# Design review of a nanobody against a DUF982 domain

The nanobody covers a mixed surface on its target, a DUF982 domain-containing protein from Phyllobacteriaceae. A helix with exposed aspartates runs between patches of aliphatic and aromatic side chains, with a strand and the C-terminal tail nearby.

Target sequence: MNPEAFSSPLFVKRAAYVVQEIAGLADAIDFLNDWPEDRRDMIHEAALRACYDAYDGRKPVSVARNAFFGFAKRVAILEDATSAMQWLAACKSGSGKVQL

Starting nanobody: QVQLVESGGGMVQPGGSLRLSCAASGFTFSKSSMHWVRRAPGKGPEWVSTIAGFSGNTYYADSVKGRFTISRDNAKNTLYLQMNSLKPEDTALYYCAKLDIPLDGSYEDFAYWGQGTQVTVSS

Modelled complex:
């Protein structure tokens, strides 16, 4: 069992045509660190801290997952698993273009 | 303020190699995912490769897998793209990019790139 893995992955909208799977702490931290600095609020800070604390062994991974979920729901980027899988399949069949 | 400066482009024969560099400043480089994007003549931008900030995971477009290697040196705030086995279809202006996560079509507010460095592959 991967100690950094979430109990189940979360799927978030990264860009207009890109859905990203967040399967564990490293994915969540990468995502939160790429969030625009001028849009970071207390919910973002709490999620990032919870993820780093869990990575350092100071909190359960489930606490970090819940904090990230709350952030993703707050900023309205959370995708349900069915829609995300259909979206990911469509994106993987593309040319590898970056949505800019 | 974010600044990105690409270098290392040039002319090379098919099968040749080039190493691109990108000097970065104005943000915490080591925490940021970094990207290479290219624009071939008469075409829109094409994503080439990504290296994640925290995890260090790397990702590649199918067209470059096995030939290109993205890397970074956090101590030097520098992003690299090693391009091997170059083909004429790799001819393009190559940009390094910092692509913060946008939620709408306002990518220009959250996408930062340099001036690009030209790579030309021809016999």
């Amino acid at each position: 069992m991967n100690p950094e893995a979430f109990s189940s992955p979360l799927f978030v909208k990264r860009a207009a045509y890109v859905v990203q799977e967040i399967a564990g702490l490293a994915d969540a931290i990468d995502f939160l660190n790429d969030w625009p600095e001028d849009r970071r609020d207390m919910i973002h800070e709490a999620a990032l801290r919870a993820c780093y604390d869990a990575y350092d062994g100071r909190k359960p991974v489930s606490v970090a997952r819940n904090a990230f979920f709350g952030f993703a729901k707050r900023v309205a980027i959370l995708e349900d698993a069915t829609s995300a899988m259909q979206w990911l399949a469509a994106c993987k069949s593309g040319s590898g273009k970056v949505q800019l | 303020q974010v600044q990105l400066v690409e270098s290392g482009g040039g002319m090379v024969q098919p099968g040749g190699s080039l190493r691109l560099s990108c000097a970065a400043s104005g943000f915490t480089f080591s925490k940021s995912s970094m990207h290479w994007v290219r624009r071939a003549p008469g075409k829109g931008p094409e994503w080439v490769s990504t290296i994640a900030g925290f995890s260090g995971n790397t990702y590649y477009a199918d067209s470059v897998k096995g030939r290109f290697t993205i890397s970074r040196d956090n101590a030097k705030n520098t992003l690299y793209l090693q391009m091997n086995s170059l083909k004429p279809e790799d001819t393009a202006l190559y940009y390094c990019a910092k692509l913060d996560i946008p939620l709408d079509g306002s990518y220009e507010d959250f996408a930062y790139w340099g001036q690009g460095t030209q790579v030309t592959v021809s016999s």

In the starting model, binder S33 in CDR1 and S55 in CDR2 hydrogen bond to target D34 and D30, respectively. Binder F54 and I101 rest on the flanking patches, while framework residues meet the tail.

All structures and changes in binding described here are computed, and none has been checked by measurement. Each round modifies the current lead, initially the starting nanobody.

## Round 1: F54L/Y107N

F54L/Y107N is predicted to be severely damaging and is dropped. In the lead, F54 of CDR2 lies against target A26, I29, Y52 and Y55, and Y107 of CDR3 meets target Q99. The mutant cannot be placed reliably on the target. Removing two aromatic rings plausibly costs too much packing, although neither mutation can be blamed alone.

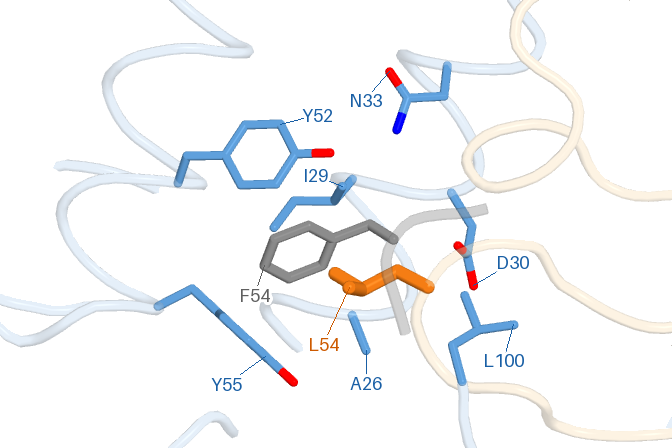
F54L is shown near target A26, I29, Y52 and Y55, with the old side chain gray, the new one orange and target residues blue. The close-ups each come from a single predicted structure, whose polar contacts are dashed; the text goes by what most predictions agree on, which may be fewer bonds.

## Round 2: A52F/P102F

A52F/P102F is expected to enhance affinity and becomes the current lead. Binder A52 in CDR2 only grazes target D30, whereas phenylalanine lies against both Q20 and D30. Position 102 in CDR3 stays in marginal contact with target R14 and A15, and its neighbor L103 picks up target K13. Filling space at 52 is the more visible explanation, but removing the proline may also let CDR3 settle differently.

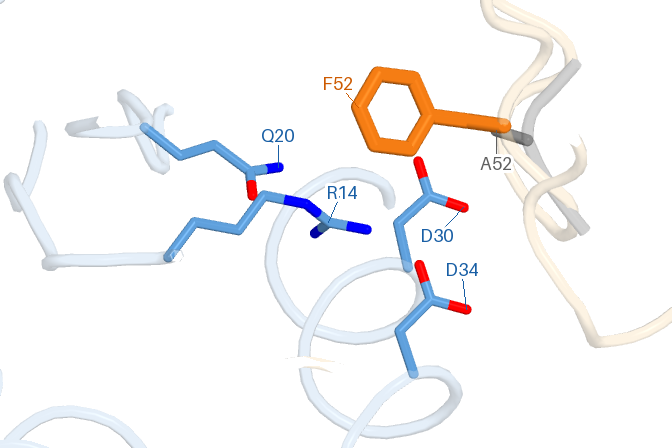
A52F is shown beside target R14, Q20, D30 and D34.

## Round 3: F54N/F102Y

F54N/F102Y is expected to reduce affinity sharply, so the lead stands. No dependable binding mode emerges. Asparagine puts a small polar amide where binder F54 covers a largely hydrophobic patch, while tyrosine merely adds a hydroxyl at the interface margin. That makes F54N the likelier cause, though the round does not isolate it.

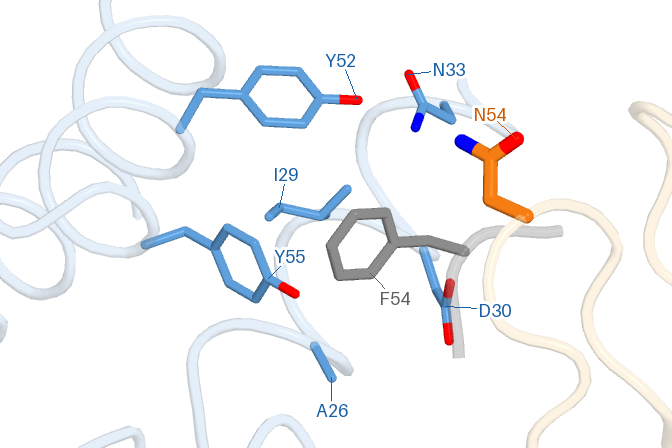
F54N appears with target A26, I29, D30, Y52 and Y55.

## Round 4: G53R/F54W/F102M

G53R/F54W/F102M is predicted to be highly damaging and is not kept. The lead has glycine close to target D30, followed by the well-seated F54 ring. Arginine and tryptophan enlarge these adjacent CDR2 positions and may crowd the helix. The modelled complex is too uncertain to confirm this or to reveal what methionine does at 102.

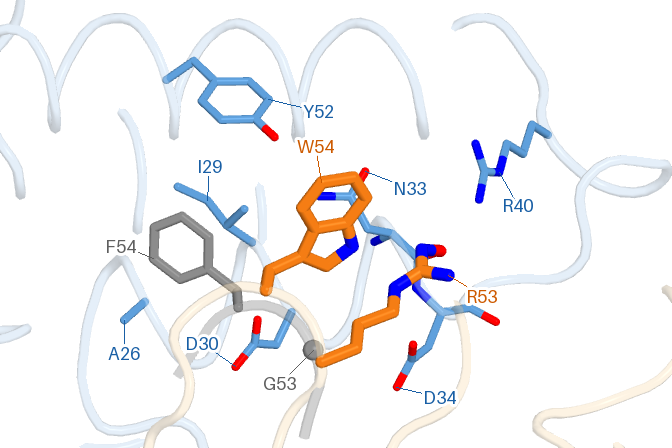
F54W and G53R are drawn near target I29, D30, N33 and D34.

## Round 5: H35D

H35D is predicted to be tolerated, with no clear gain, and the lead retains histidine. This CDR1 residue just brushes target R14, and the aspartate finds no lasting partner despite its complementary charge. The binder shifts, bringing framework W113 against target V98. Position 35 appears to contribute little directly.

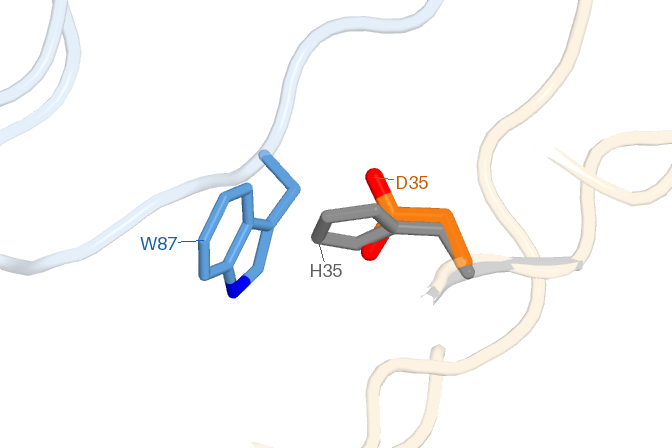
H35D is shown with target W87, the old binder superimposed on the new pose.

## Round 6: I101Q/F110E

I101Q/F110E is expected to reduce affinity greatly and is set aside. In the lead's CDR3, I101 nestles among target R14, F31, D34 and W35 and shares a backbone hydrogen bond with D34, while F110 leans on target P36 and R39. The variant has no trustworthy placement. Polar replacements probably suit these packing roles poorly, even with R39 available to a glutamate, but their separate costs are unknown.

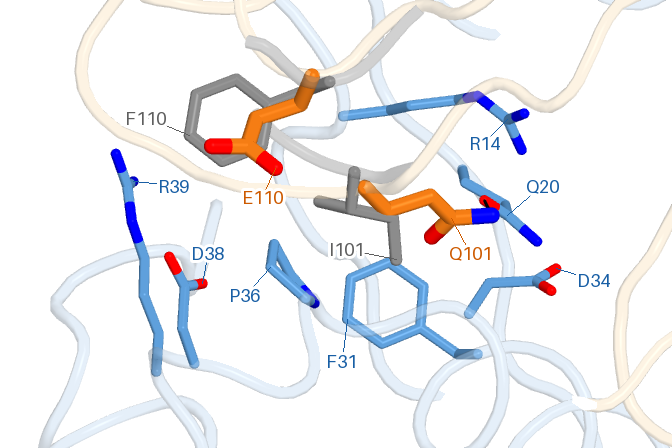
I101Q and F110E appear among target R14, F31, D34, P36 and R39.

## Round 7: K31T/F52E

K31T/F52E is predicted to be damaging, leaving the lead unchanged. Threonine at binder position 31 preserves the lysine's contact with target N33. Glutamate at 52 still reaches target D30, but loses Q20 and brings two negative charges together. Repulsion and lost packing at 52 offer the simplest reading of the pair.

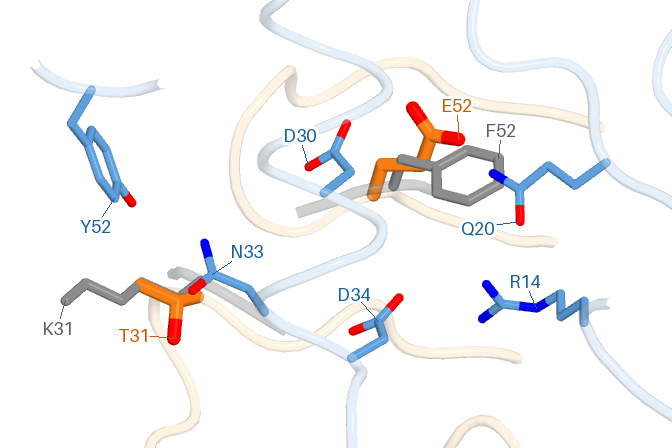
F52E and K31T are shown with target Q20, D30, N33 and D34.

## Round 8: F52Q/F54L/Y107F

F52Q/F54L/Y107F is expected to reduce affinity and is not carried forward. Binder Q52 only skims target Q20 and D30. Binder L54 keeps the backbone hydrogen bond to D30 and contacts with target A26, I29 and Y55, but no longer packs against D30 or target Y52. Binder F107 sits more firmly on target L100 than tyrosine does, which apparently cannot offset the thinner CDR2 packing.

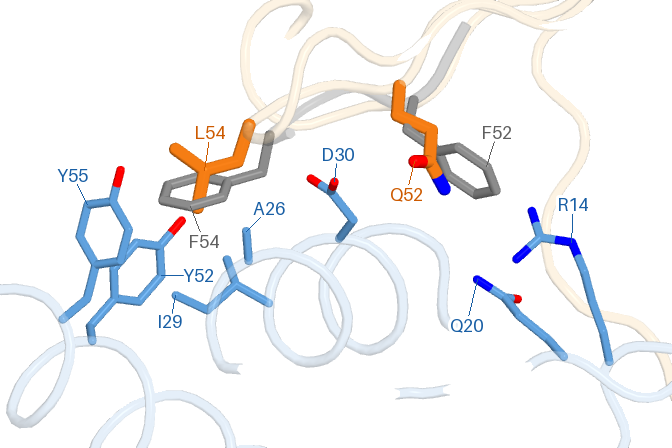
F54L and F52Q are drawn with target Q20, A26, I29, D30, Y52 and Y55.

## Round 9: L99G

L99G is predicted to be advantageous and joins the lead. The leucine, near the start of CDR3, makes only glancing contact with target R14 and V98. With glycine, the binder repositions and the backbone at 99 hydrogen bonds to R14. Binder D100 and F110 give up packing against target P36, and binder L103 loses target K13. Removing an underused side chain seems to allow a backbone approach worth more than those contacts.

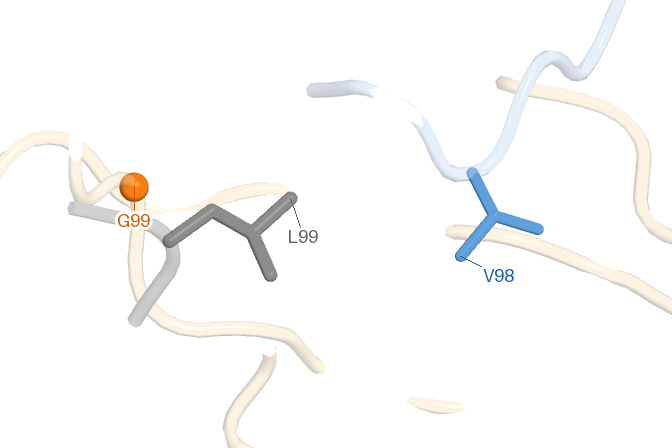
L99G is shown alongside target V98.

## Round 10: H35M/G53N

H35M/G53N is expected to enhance affinity, and both mutations carry forward. Where binder G53 scarcely reaches target D30, asparagine fits against D30 and N33 and hydrogen bonds to N33, D34 and the D30 backbone. A neutral amide can donate to these oxygens without adding negative charge. The pose also moves, and binder L103 meets target K13 and I77. Neither histidine nor methionine at 35 holds a target contact, so N53 is the likelier contributor, though M35 could act indirectly.

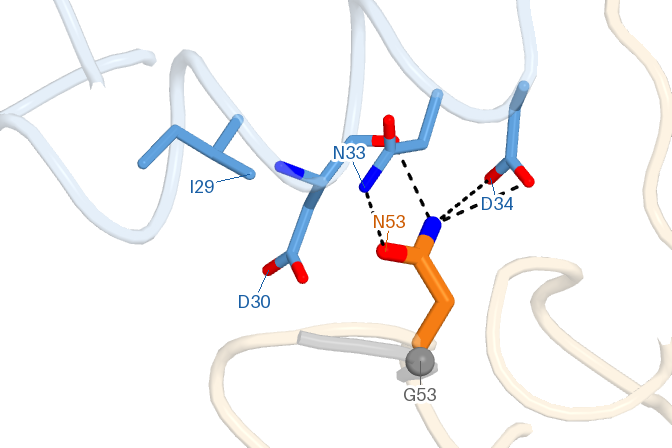
G53N appears beside target I29, D30, N33 and D34.

## Round 11: S106D/Y107W/E108L

S106D/Y107W/E108L is predicted to be advantageous and takes over as the current lead. Binder Y107 rests on target L100, whereas tryptophan spans target A15, V18 and V98, and binder F52 now reaches L100. Binder D106 makes faint contact with target A16, and position 108 has no stable partner before or after. The broad indole plausibly suits this cluster of small hydrophobic side chains, but the gain belongs to the three mutations together.

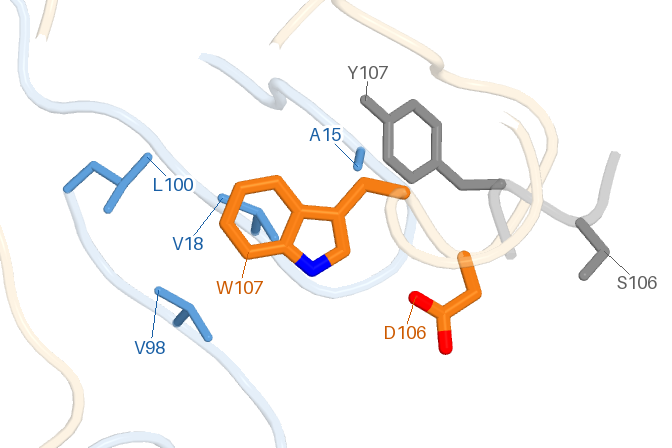
Y107W and S106D are shown with target A15, V18, V98 and L100.

## Round 12: F52Y/N53A/F102N

F52Y/N53A/F102N is predicted to be damaging and is discarded. The binder's new Y52 keeps target Q20 and D30, adds R14, and trades packing against L100 for a hydrogen bond to its backbone. Alanine at 53 replaces the amide's network with a backbone bond to D30, while N102 retains the lead's backbone bond to R14. Elsewhere, binder K31 regains target N33 and binder W107 loses target A15. Losing the N53 network probably outweighs the additions.

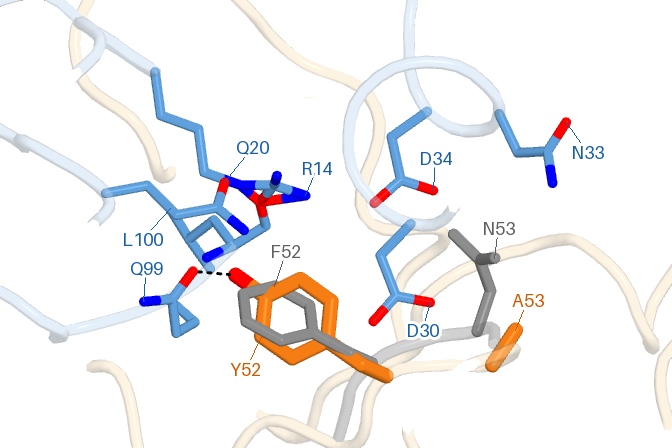
F52Y and N53A are drawn among target R14, Q20, D30, N33, D34 and L100.

## Round 13: S32V/N53D/I101L

S32V/N53D/I101L is expected to reduce affinity steeply, and the lead holds. Binder position 32 stays at the fringe of target D34. Aspartate at 53 still bonds to target N33 but sets a negative charge beside D30 and D34. Leucine at 101 has the same packing partners as isoleucine, yet loses the backbone bond to D34. The bond from binder F102 to target R14 also disappears, as does L103's contact with target K13. Charge repulsion and a disturbed CDR3 backbone may both contribute.

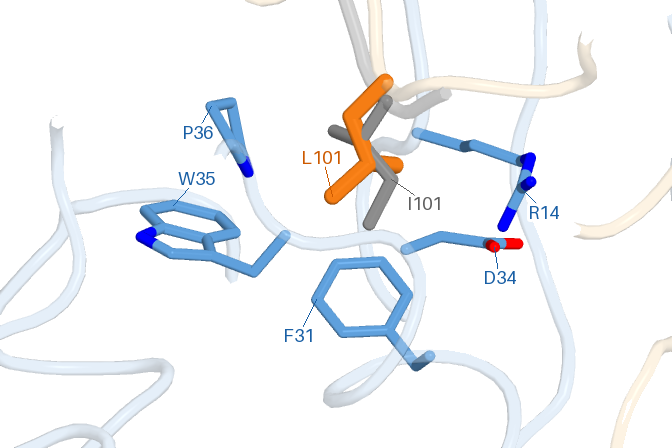
I101L is shown among target R14, F31, D34, W35 and P36.

## Round 14: S33W

S33W alone is predicted to be severely damaging and is rejected. The binder's serine holds target D34 through both its backbone and its hydroxyl. With tryptophan, no credible complex is obtained. The indole lacks that hydroxyl and is probably too bulky for a position so near the helix.

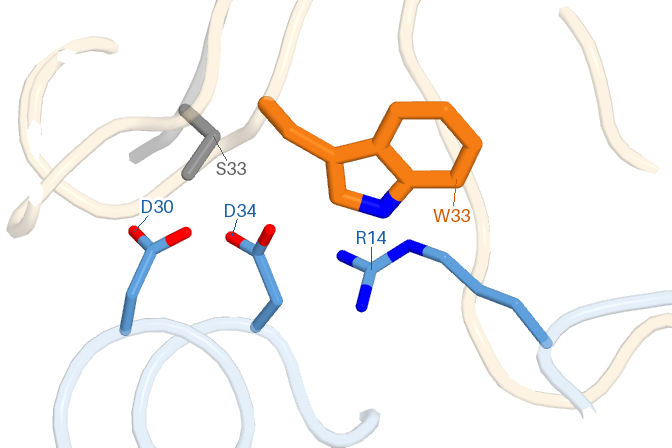
S33W appears next to target R14, D30 and D34.

## Round 15: F54H

F54H is expected to reduce affinity, so phenylalanine stays. Histidine keeps the backbone bond to target D30 and lies against A26, I29, D30 and Y55, but loses target Y52. Binder W107 also loses target V18, while an unfavorable approach between binder D100 and target D34 is relieved. This isolated mutation suggests that the patch prefers phenylalanine to a smaller, more polar ring.

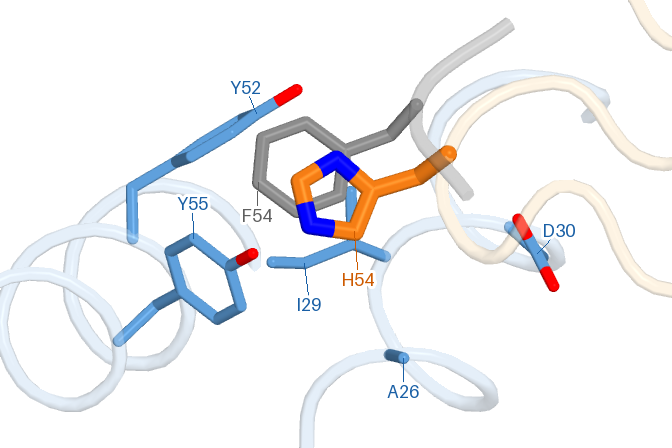
F54H is drawn with target A26, I29, D30, Y52 and Y55.

## Round 16: F102I

F102I is predicted to be tolerated, with essentially no change, and the lead keeps F102. Both residues make the same backbone-to-backbone hydrogen bond with target R14. A contact made through the main chain would explain why exchanging these side chains matters little.

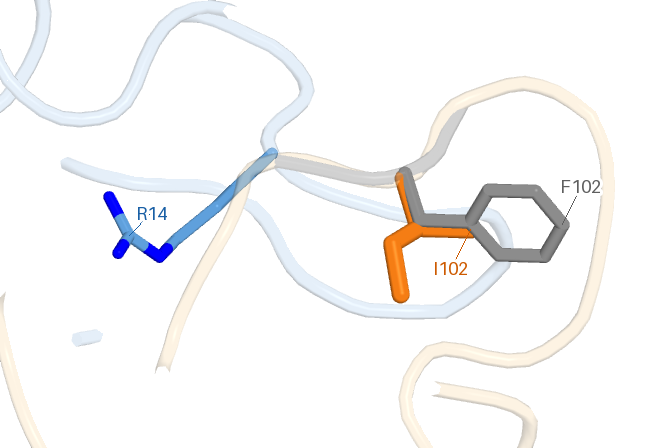
F102I is shown beside target R14.

## The resulting design

The best design is the lead from round 11, which carries H35M/A52F/G53N/L99G/P102F/S106D/Y107W/E108L. Together these mutations are expected to enhance affinity greatly over the start, and the interface is modelled with confidence.

Final nanobody: QVQLVESGGGMVQPGGSLRLSCAASGFTFSKSSMMWVRRAPGKGPEWVSTIFNFSGNTYYADSVKGRFTISRDNAKNTLYLQMNSLKPEDTALYYCAKGDIFLDGDWLDFAYWGQGTQVTVSS

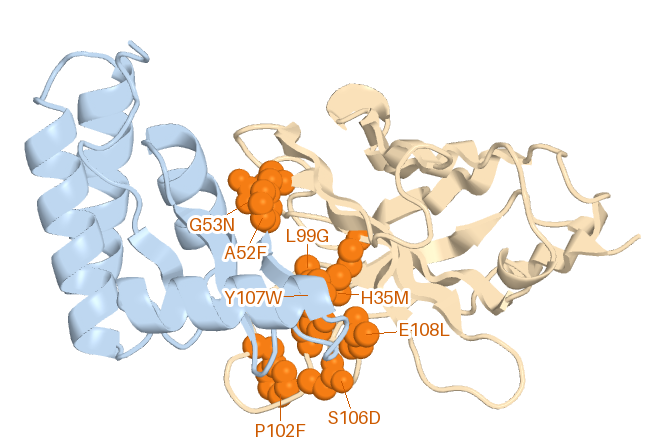
The whole final complex is shown with the target pale blue, the binder pale orange and side chains that differ from the start as orange spheres.

## What this target wants from a binder

Along the helix bearing target D30 and D34, the predictions favor small, neutral hydrogen-bonding residues: binder S33, N53 and S55. On either side they favor hydrophobic packing, with binder F54 against target A26, I29, Y52 and Y55, and binder I101 against target F31 and W35. Binder F52 and W107 extend the aromatic coverage toward the strands and tail, although the support for both, as for N53 and I101, comes from combined mutations.

In CDR3, the models also favor a backbone that can bond to the target, from binder G99 and position 102 to R14, from I101 to D34, and from G105 to A16. Binder positions 35 and 102 appear to allow some choice of side chain. The predictions argue against acidic residues at binder 52 or 53, bulk at 33, and replacing F54 or I101, even with residues of similar chemistry.